The target is a DNA-binding XRE family transcriptional regulator from Nonomuraea soli.

Target sequence: MRTTTAPPARRPMVRLRTSQWDRIKRAHGYTTDEACAQKLQVARTTITRIKSGDVEPSQKFIAALLWHFQGARFEDLFEVVVSSNAAEPTR

Starting minibinder: DSEEEEIKEEYLAVARELKRMIKELKEEGETPAAGKLRGLLRRIEDAIKRGDFSPESREQLLQAFQQHMFNVMVAIARRRAERREEEQ

Modelled complex:
């Protein structure tokens, strides 16, 4: 019989800094999230949900942003928080 | 050709960002995370030296980049949690 215990969540949480997202878009000549979504090869709704906090940015999204938007820095565009509030993510 | 030159420029830019992140991680005491990024940096620099700009190699490097970004996020969050506990 296998027992599973769910430990208290201390997961890292990543949030996109929306003001920095707006800045990097303009630096690369983009005026819409849709144009950026095409460049990043993600759905536009993914960007919308990340900006609203409904979805945590994935490793794929973060990597694509840093890879394709030269001059983007992880620490400028994202904040990493310890998940004291991870038990009930906001929707 | 021009496609390969664009990929080379992409790799050079990513390498510069990796070097910056490694330095900052080491200054923050995040040595394991810095080590993982250094391994990826070496792979990208080796591809540049060899002139290996094939789409297959690019995809593999991007996938490794994706994986290492998760490890960096976990390391930073763990480090900050440990510091908070020590201060209490």
């Amino acid at each position: 019989m296998r027992t599973t215990t769910a430990p208290p969540a201390r997961r890292p949480m990543v949030r996109l800094r929306t003001s920095q997202w707006d800045r990097i878009k303009r630096a690369h000549g983009y005026t819409t999230d849709e144009a950026c979504a095409q460049k990043l090869q993600v759905a536009r709704t993914t960007i919308t949900r990340i900006k609203s906090g409904d979805v945590e940015p994935s490793q794929k999204f973060i990597a694509a942003l840093l890879w394709h938007f030269q001059g983007a820095r992880f620490e400028d565009l994202f904040e990493v928080v310890v998940s004291s509030n991870a038990a009930e993510p906001t929707r | 050709d021009s496609e390969e030159e664009e990929i080379k420029e992409e790799y050079l830019a990513v390498a510069r960002e990796l070097k910056r992140m490694i330095k900052e991680l080491k200054e923050e005491g995040e040595t394991p995370a810095a080590g993982k990024l250094r391994g990826l940096l070496r792979r990208i620099e080796d591809a540049i030296k060899r002139g290996d700009f094939s789409p297959e190699s690019r995809e593999q490097l991007l996938q490794a980049f994706q994986q290492h970004m998760f490890n960096v996020m976990v390391a930073i969050a763990r480090r900050r949690a440990e510091r908070r506990e020590e201060e209490q």

All structures and binding outcomes here were predicted from computer models, and none was measured.

## Trial 1: positions 17 and 20

E17T+R20Y was computed to be neutral, so the starting design remained the parent sequence. In the binder's first helix, R20 had sat near the target's R73, a like charge, and Y20 rested against that arginine instead. T17 lost the faint contact E17 had made with it. Trading a possible repulsion for an aromatic contact brought no net gain in this pair.

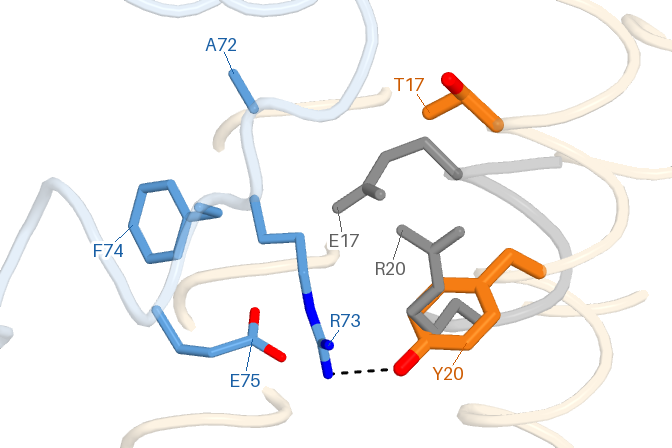
R20Y and E17T near the target's R73 and E75, with old side chains in gray, new ones in orange and target residues in blue. These views use one predicted model apiece and draw its polar contacts as dashes; some don't hold up in repeat predictions, and the text doesn't count them.

## Trial 2: positions 62 and 84

L62R+R84E also came out neutral in the predictions. On the binder's third helix, R62 lay against the target's W67 as L62 had, presumably using the nonpolar stretch of its side chain. Position 84 had no lasting contact either way. A salt bridge appeared between binder E24 and target R73, but the parent sequence stayed.

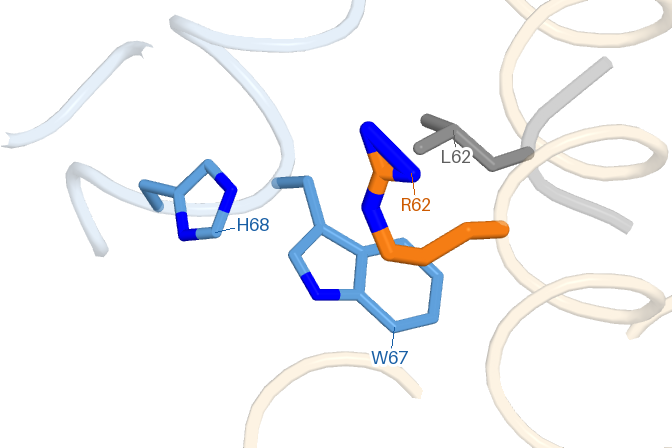
L62R beside the target's W67 and H68.

## Trial 3: positions 77 and 81

For A77G+A81L, predicted binding was essentially unchanged. Late in the third helix, removing the methyl group of A77 left only a glancing contact with the target's V80, while L81 grazed target V82 just as alanine had. This end of the interface seemed to tolerate changes in size.

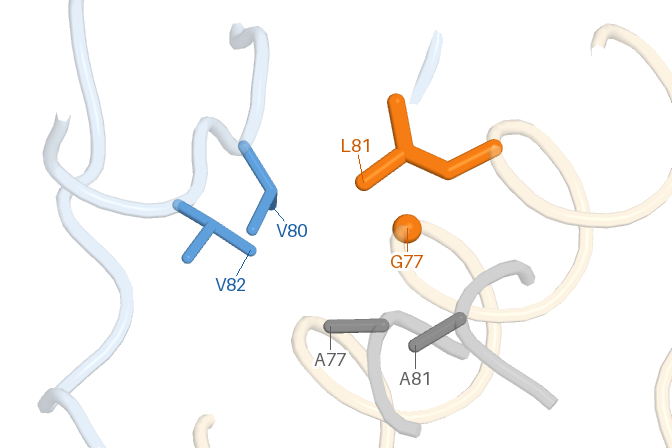
A81L and A77G by the target's V80 and V82, with the old binder overlaid on the new pose.

## Trial 4: position 20

R20Y alone was computed to be neutral and was not kept. The tyrosine again leaned on the target's R73, and this time it also hydrogen-bonded to target E75. Since even that did not help, the original arginine pairing probably cost little.

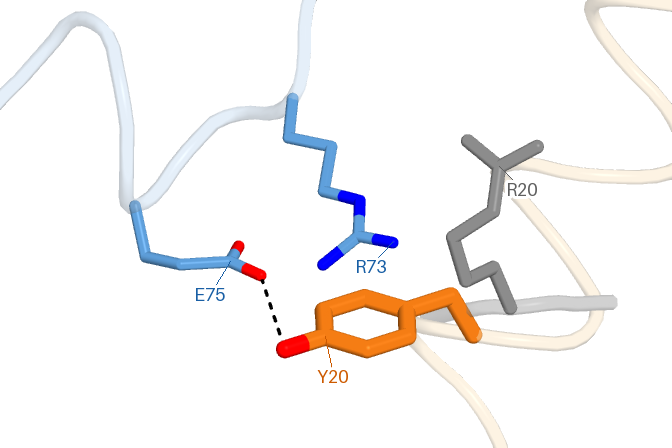
R20Y with the target's R73 and E75.

## Trial 5: positions 65 and 85

F65D+E85S was computed to be unfavorable. F65, on the third helix, had nestled against the target's A63, L66 and W67, whereas E85 had no persistent contact. The variant could not be docked reliably, so its contacts were unknown. A small, charged aspartate facing that nonpolar patch was the likelier cause, though the swaps were not separated.

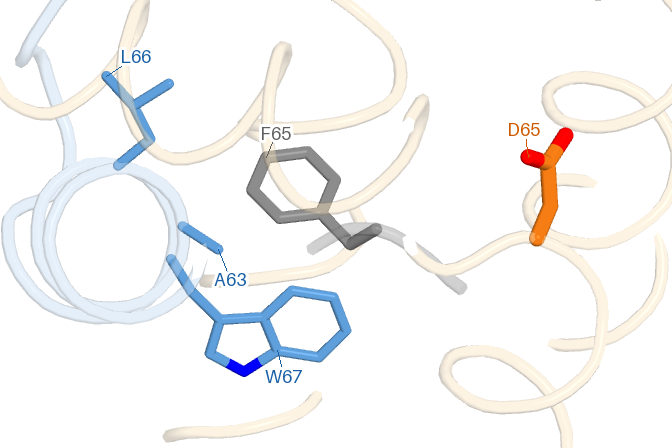
F65D at the target's A63, L66 and W67, with the variant overlaid on the earlier pose.

## Trial 6: position 10

The prediction for E10P was unfavorable. E10, in the first helix, had both hydrogen-bonded to the target's W67 and lain against it, and with proline the binder's placement became uncertain. Proline has no side-chain acceptor for that bond and may also have disturbed the helix.

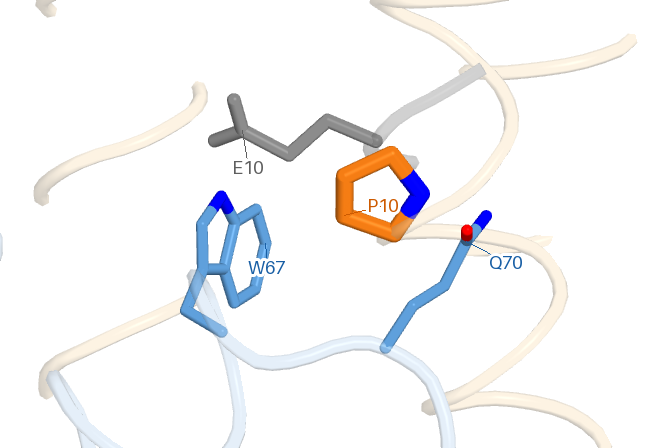
E10P near the target's W67 and Q70.

## Trial 7: positions 13 and 20

A13Y+R20Q made no real difference to computed binding. Binder A13 had touched the target's Q70. The much larger Y13 reached target W67, F69 and Q70 and hydrogen-bonded to the backbone of L66 and F69, while Q20 made no steady contact. The binder shifted, bringing its E17 into a salt bridge with target R73 and its R80 against target E75. These additions did not explain the flat result, and the parent sequence stood.

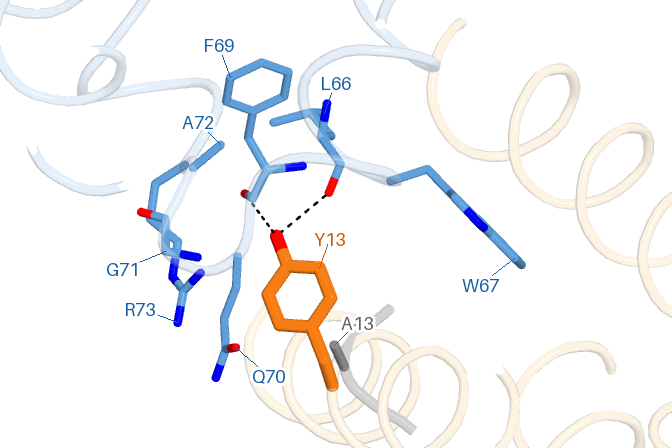
A13Y among the target's L66, W67, F69 and Q70.

## Trial 8: positions 14 and 70

V14Q+F70K was computed to be unfavorable, and no trustworthy binding mode emerged. Binder V14 had rested on the target's W67, and binder F70 on target Q59. Both gave way to long, flexible, polar side chains, so either swap could have spoiled the fit.

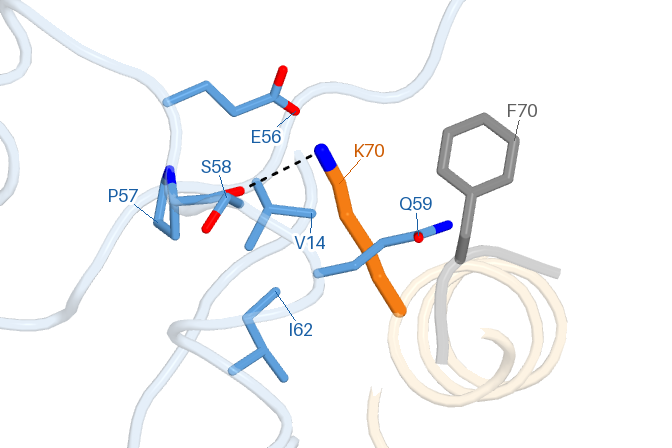
F70K near the target's V14, Q59 and I62.

## Trial 9: positions 77 and 81

With A77L+A81S, the computed effect was negligible. L77 kept alanine's contact with the target's V80 and extended to target F74, while S81 lost a marginal contact with target V82. As in trial 3, reshaping this stretch gave no reason to replace the parent sequence.

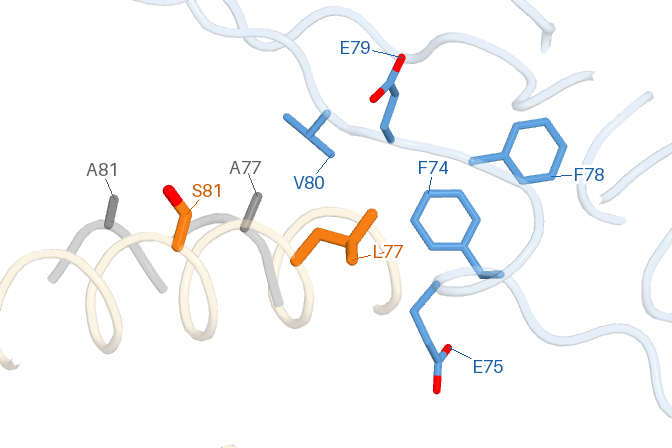
A77L and A81S by the target's F74 and V80, with the old binder overlaid on the new pose.

## Trial 10: positions 65 and 73

F65W+M73Q was computed to be favorable and became the parent sequence. W65 covered the same target residues as phenylalanine (A63, L66 and W67) and added a hydrogen bond to the backbone of A63. Binder Q73 stayed against target F74 as methionine had, and binder V74 lost contact with target P12. Tryptophan offers both a broad ring and an NH donor, which made it the plausible source of the gain, although it was not tested alone.

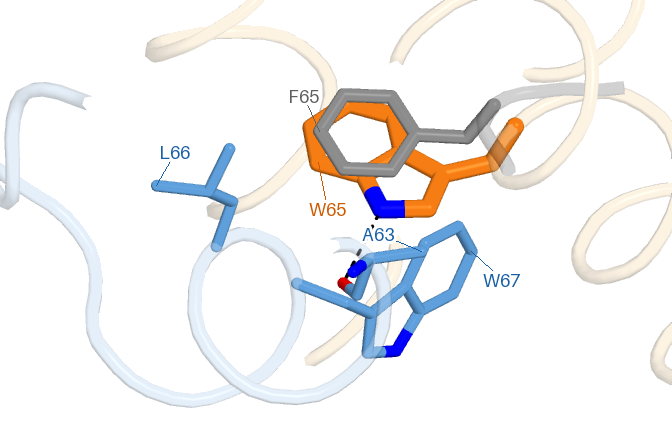
F65W against the target's A63, L66 and W67.

## Trial 11: positions 11 and 70

Y11F+F70Y gave a favorable prediction, and both swaps were carried forward. In the first helix, F11 kept a ring against the target's W67 while shedding the hydroxyl. In the third, Y70 retained the contact with target Q59 and also reached I62. A salt bridge formed between binder E6 and target K39. Both positions stayed aromatic, so the gain may have come from a finer fit at either.

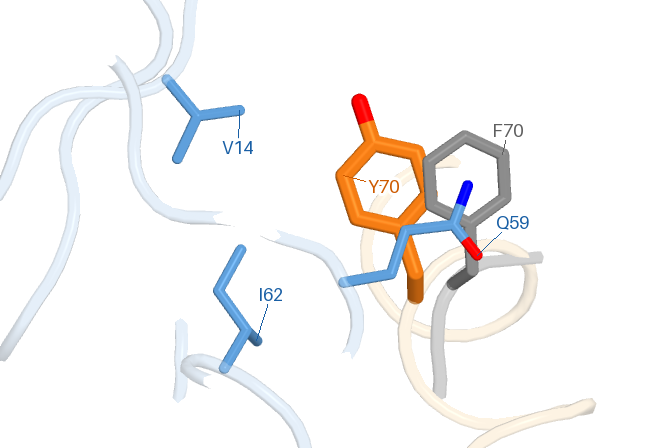
F70Y beside the target's V14, Q59 and I62.

## Trial 12: positions 10 and 61

E10W+L61F was computed to be strongly unfavorable. Binder E10 had been hydrogen-bonded to the target's W67, which binder L61 only brushed. With two bulky rings there, the model found no dependable arrangement. Losing the acceptor, crowding W67, or both could have been responsible.

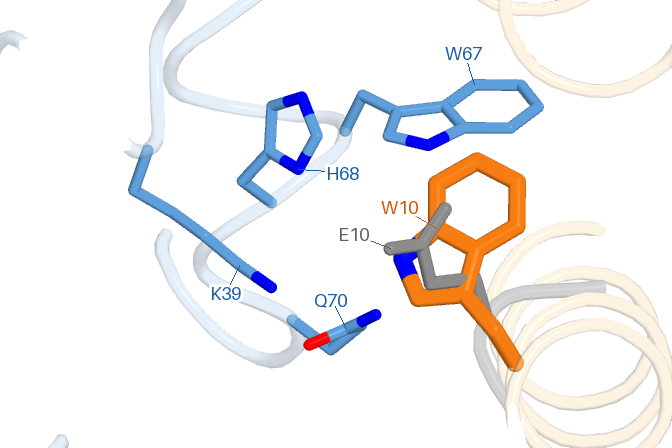
E10W near the target's K39, W67, H68 and Q70, with the variant overlaid on the earlier pose.

## Trial 13: position 10

The conservative swap E10D was predicted to be unfavorable. Aspartate kept the charge but lost the hydrogen bond to the target's W67, only skimming that residue and target Q70. Being one methylene shorter, it apparently could not reach. All three replacements tried here were consistent with a need for a well-placed acceptor.

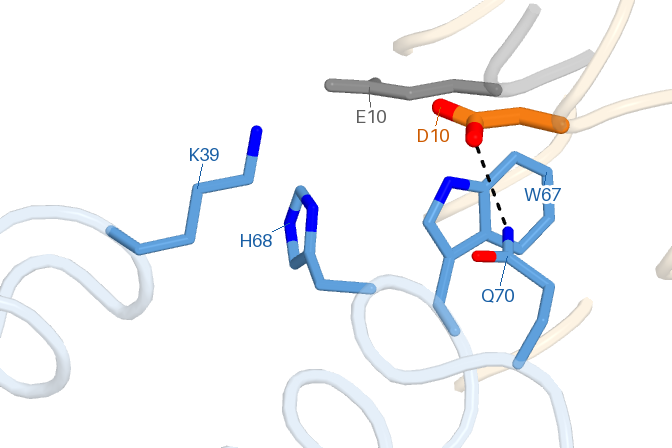
D10, from the E10D swap, near the target's K39, W67, H68 and Q70.

## Trial 14: position 24

E24D was computed to be neutral and was dropped. In the first helix, E24 had no steady partner in the parent sequence, whereas D24 formed a salt bridge with the target's R73. An ion pair at the interface edge competes with water, which might explain why it added nothing.

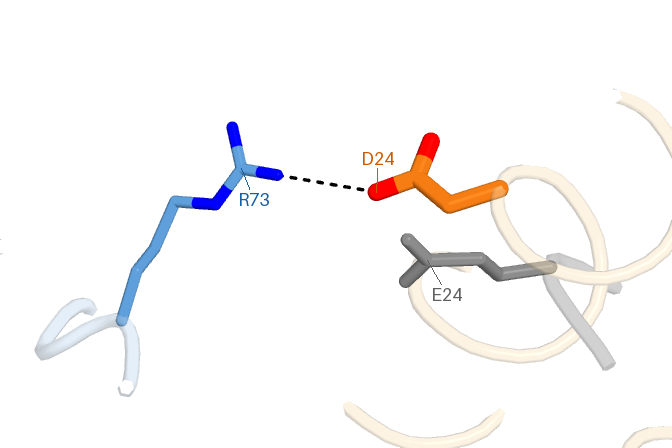
E24D with the target's R73.

## Trial 15: positions 20 and 65

Modeling rated R20S+W65V strongly unfavorable, with no credible docked structure. Binder R20 had no stable contact by then, and its earlier replacements had been tolerated, so suspicion fell on position 65. Valine could neither span the target's A63, L66 and W67 nor donate the side-chain hydrogen bond to A63. Alongside trial 5, this suggested that the site needed a large ring.

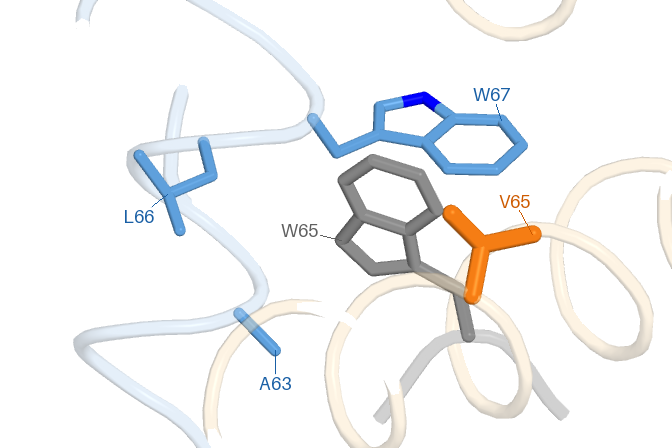
W65V at the target's A63, L66 and W67, with the variant overlaid on the earlier pose.

## Trial 16: positions 11 and 14

F11A+V14I was computed to be strongly unfavorable. Both binder residues had pressed against the target's W67, and the variant's position on the target was left in doubt. Alanine removed an entire ring, which isoleucine's one extra carbon was unlikely to replace, though isoleucine could also have fitted poorly itself.

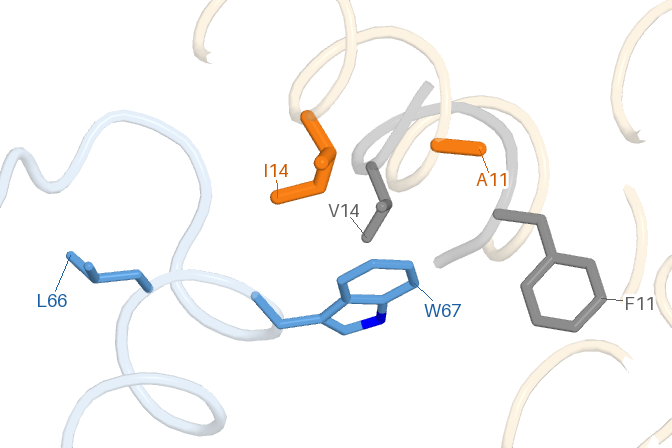
V14I and F11A near the target's L66 and W67.

## Trial 17: positions 14 and 17

V14N+E17P was computed to be strongly favorable and became the new parent sequence. Binder N14 kept valine's contact with the target's W67 and added a hydrogen bond to its backbone. P17 met target Q70, where glutamate had lacked a steady contact. Binder A77 also reached target E75, while the bridge from binder E6 to target K39 disappeared.

Asparagine's short amide may have suited that backbone in a way the longer glutamine and nonpolar isoleucine did not. All three came paired with other swaps, however, and proline could have contributed through its contact or by reshaping the first helix.

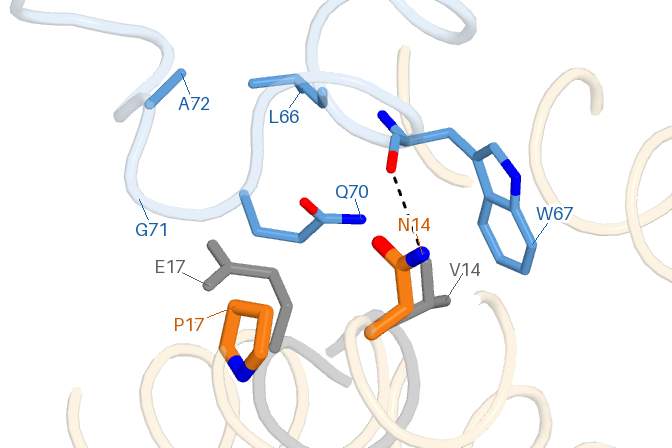
V14N and E17P by the target's L66, W67 and Q70.

## Trial 18: position 21

M21E earned a favorable prediction and joined the parent sequence. Neither methionine nor glutamate at this first-helix position made steady contact with the target. Elsewhere, binder N14 gained a contact with target Q70, and binder R80 lost one with target E75. The contacts did not clearly explain the gain, which may have been indirect.

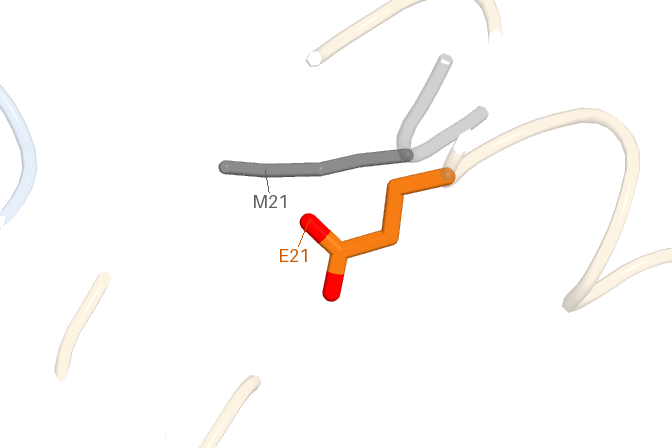
M21E, with no target residue close enough to be drawn.

## Trial 19: position 11

F11L was computed to be strongly unfavorable and was not kept. Leucine still touched the target's W67, but binder L61 no longer did. Since tyrosine and phenylalanine had both served here and the alanine variant had fared badly, a flat aromatic ring seemed to support the cluster around W67 in a way smaller nonpolar side chains could not.

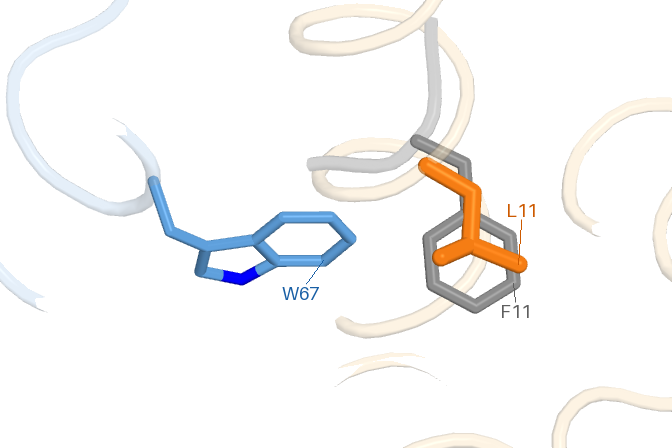
F11L against the target's W67.

## What the target wants

The best design came from trial 18 and carried Y11F+V14N+E17P+M21E+W65 in place of F65, along with F70Y+M73Q. Its modeled interface was confident, and its predicted binding was far better than at the start.

Final sequence: DSEEEEIKEEFLANARPLKREIKELKEEGETPAAGKLRGLLRRIEDAIKRGDFSPESREQLLQAWQQHMYNVQVAIARRRAERREEEQ

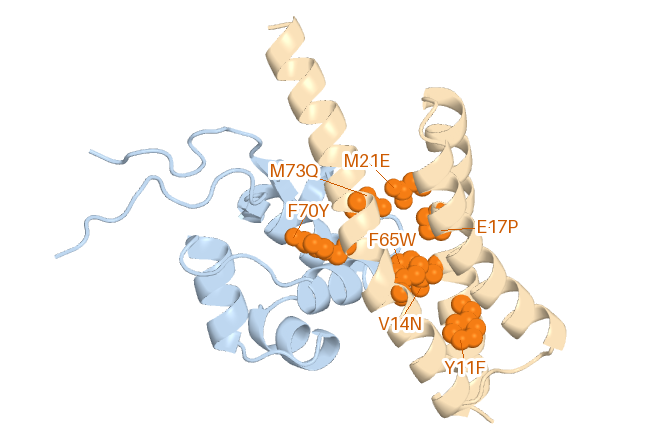
The final complex, with the target in pale blue, the binder in pale orange and side chains that differ from the start as orange spheres.

The predictions favored enclosing the target's W67 and hydrogen-bonding to the backbone around it. On the binder, that meant glutamate at 10 for its reach, an aromatic ring at 11, asparagine at 14 and tryptophan at 65, supported by I44, L61 and L62. Tyrosine at 70 covered the target's Q59 and I62. The final design also held P17, E21 and Q73, though only E21 was favored in a single swap.

The outer contacts offered little. Swaps at binder positions 20, 24, 77 and 81 left predicted binding about the same, even when they added contacts with the target's R73, F74 or E75. The predictions argued against replacing E10, even with aspartate, and against losing the ring at 11 or 65. On the weaker evidence of paired swaps, they also discouraged lysine at 70, glutamine or isoleucine at 14, and extra bulk at 10 and 61.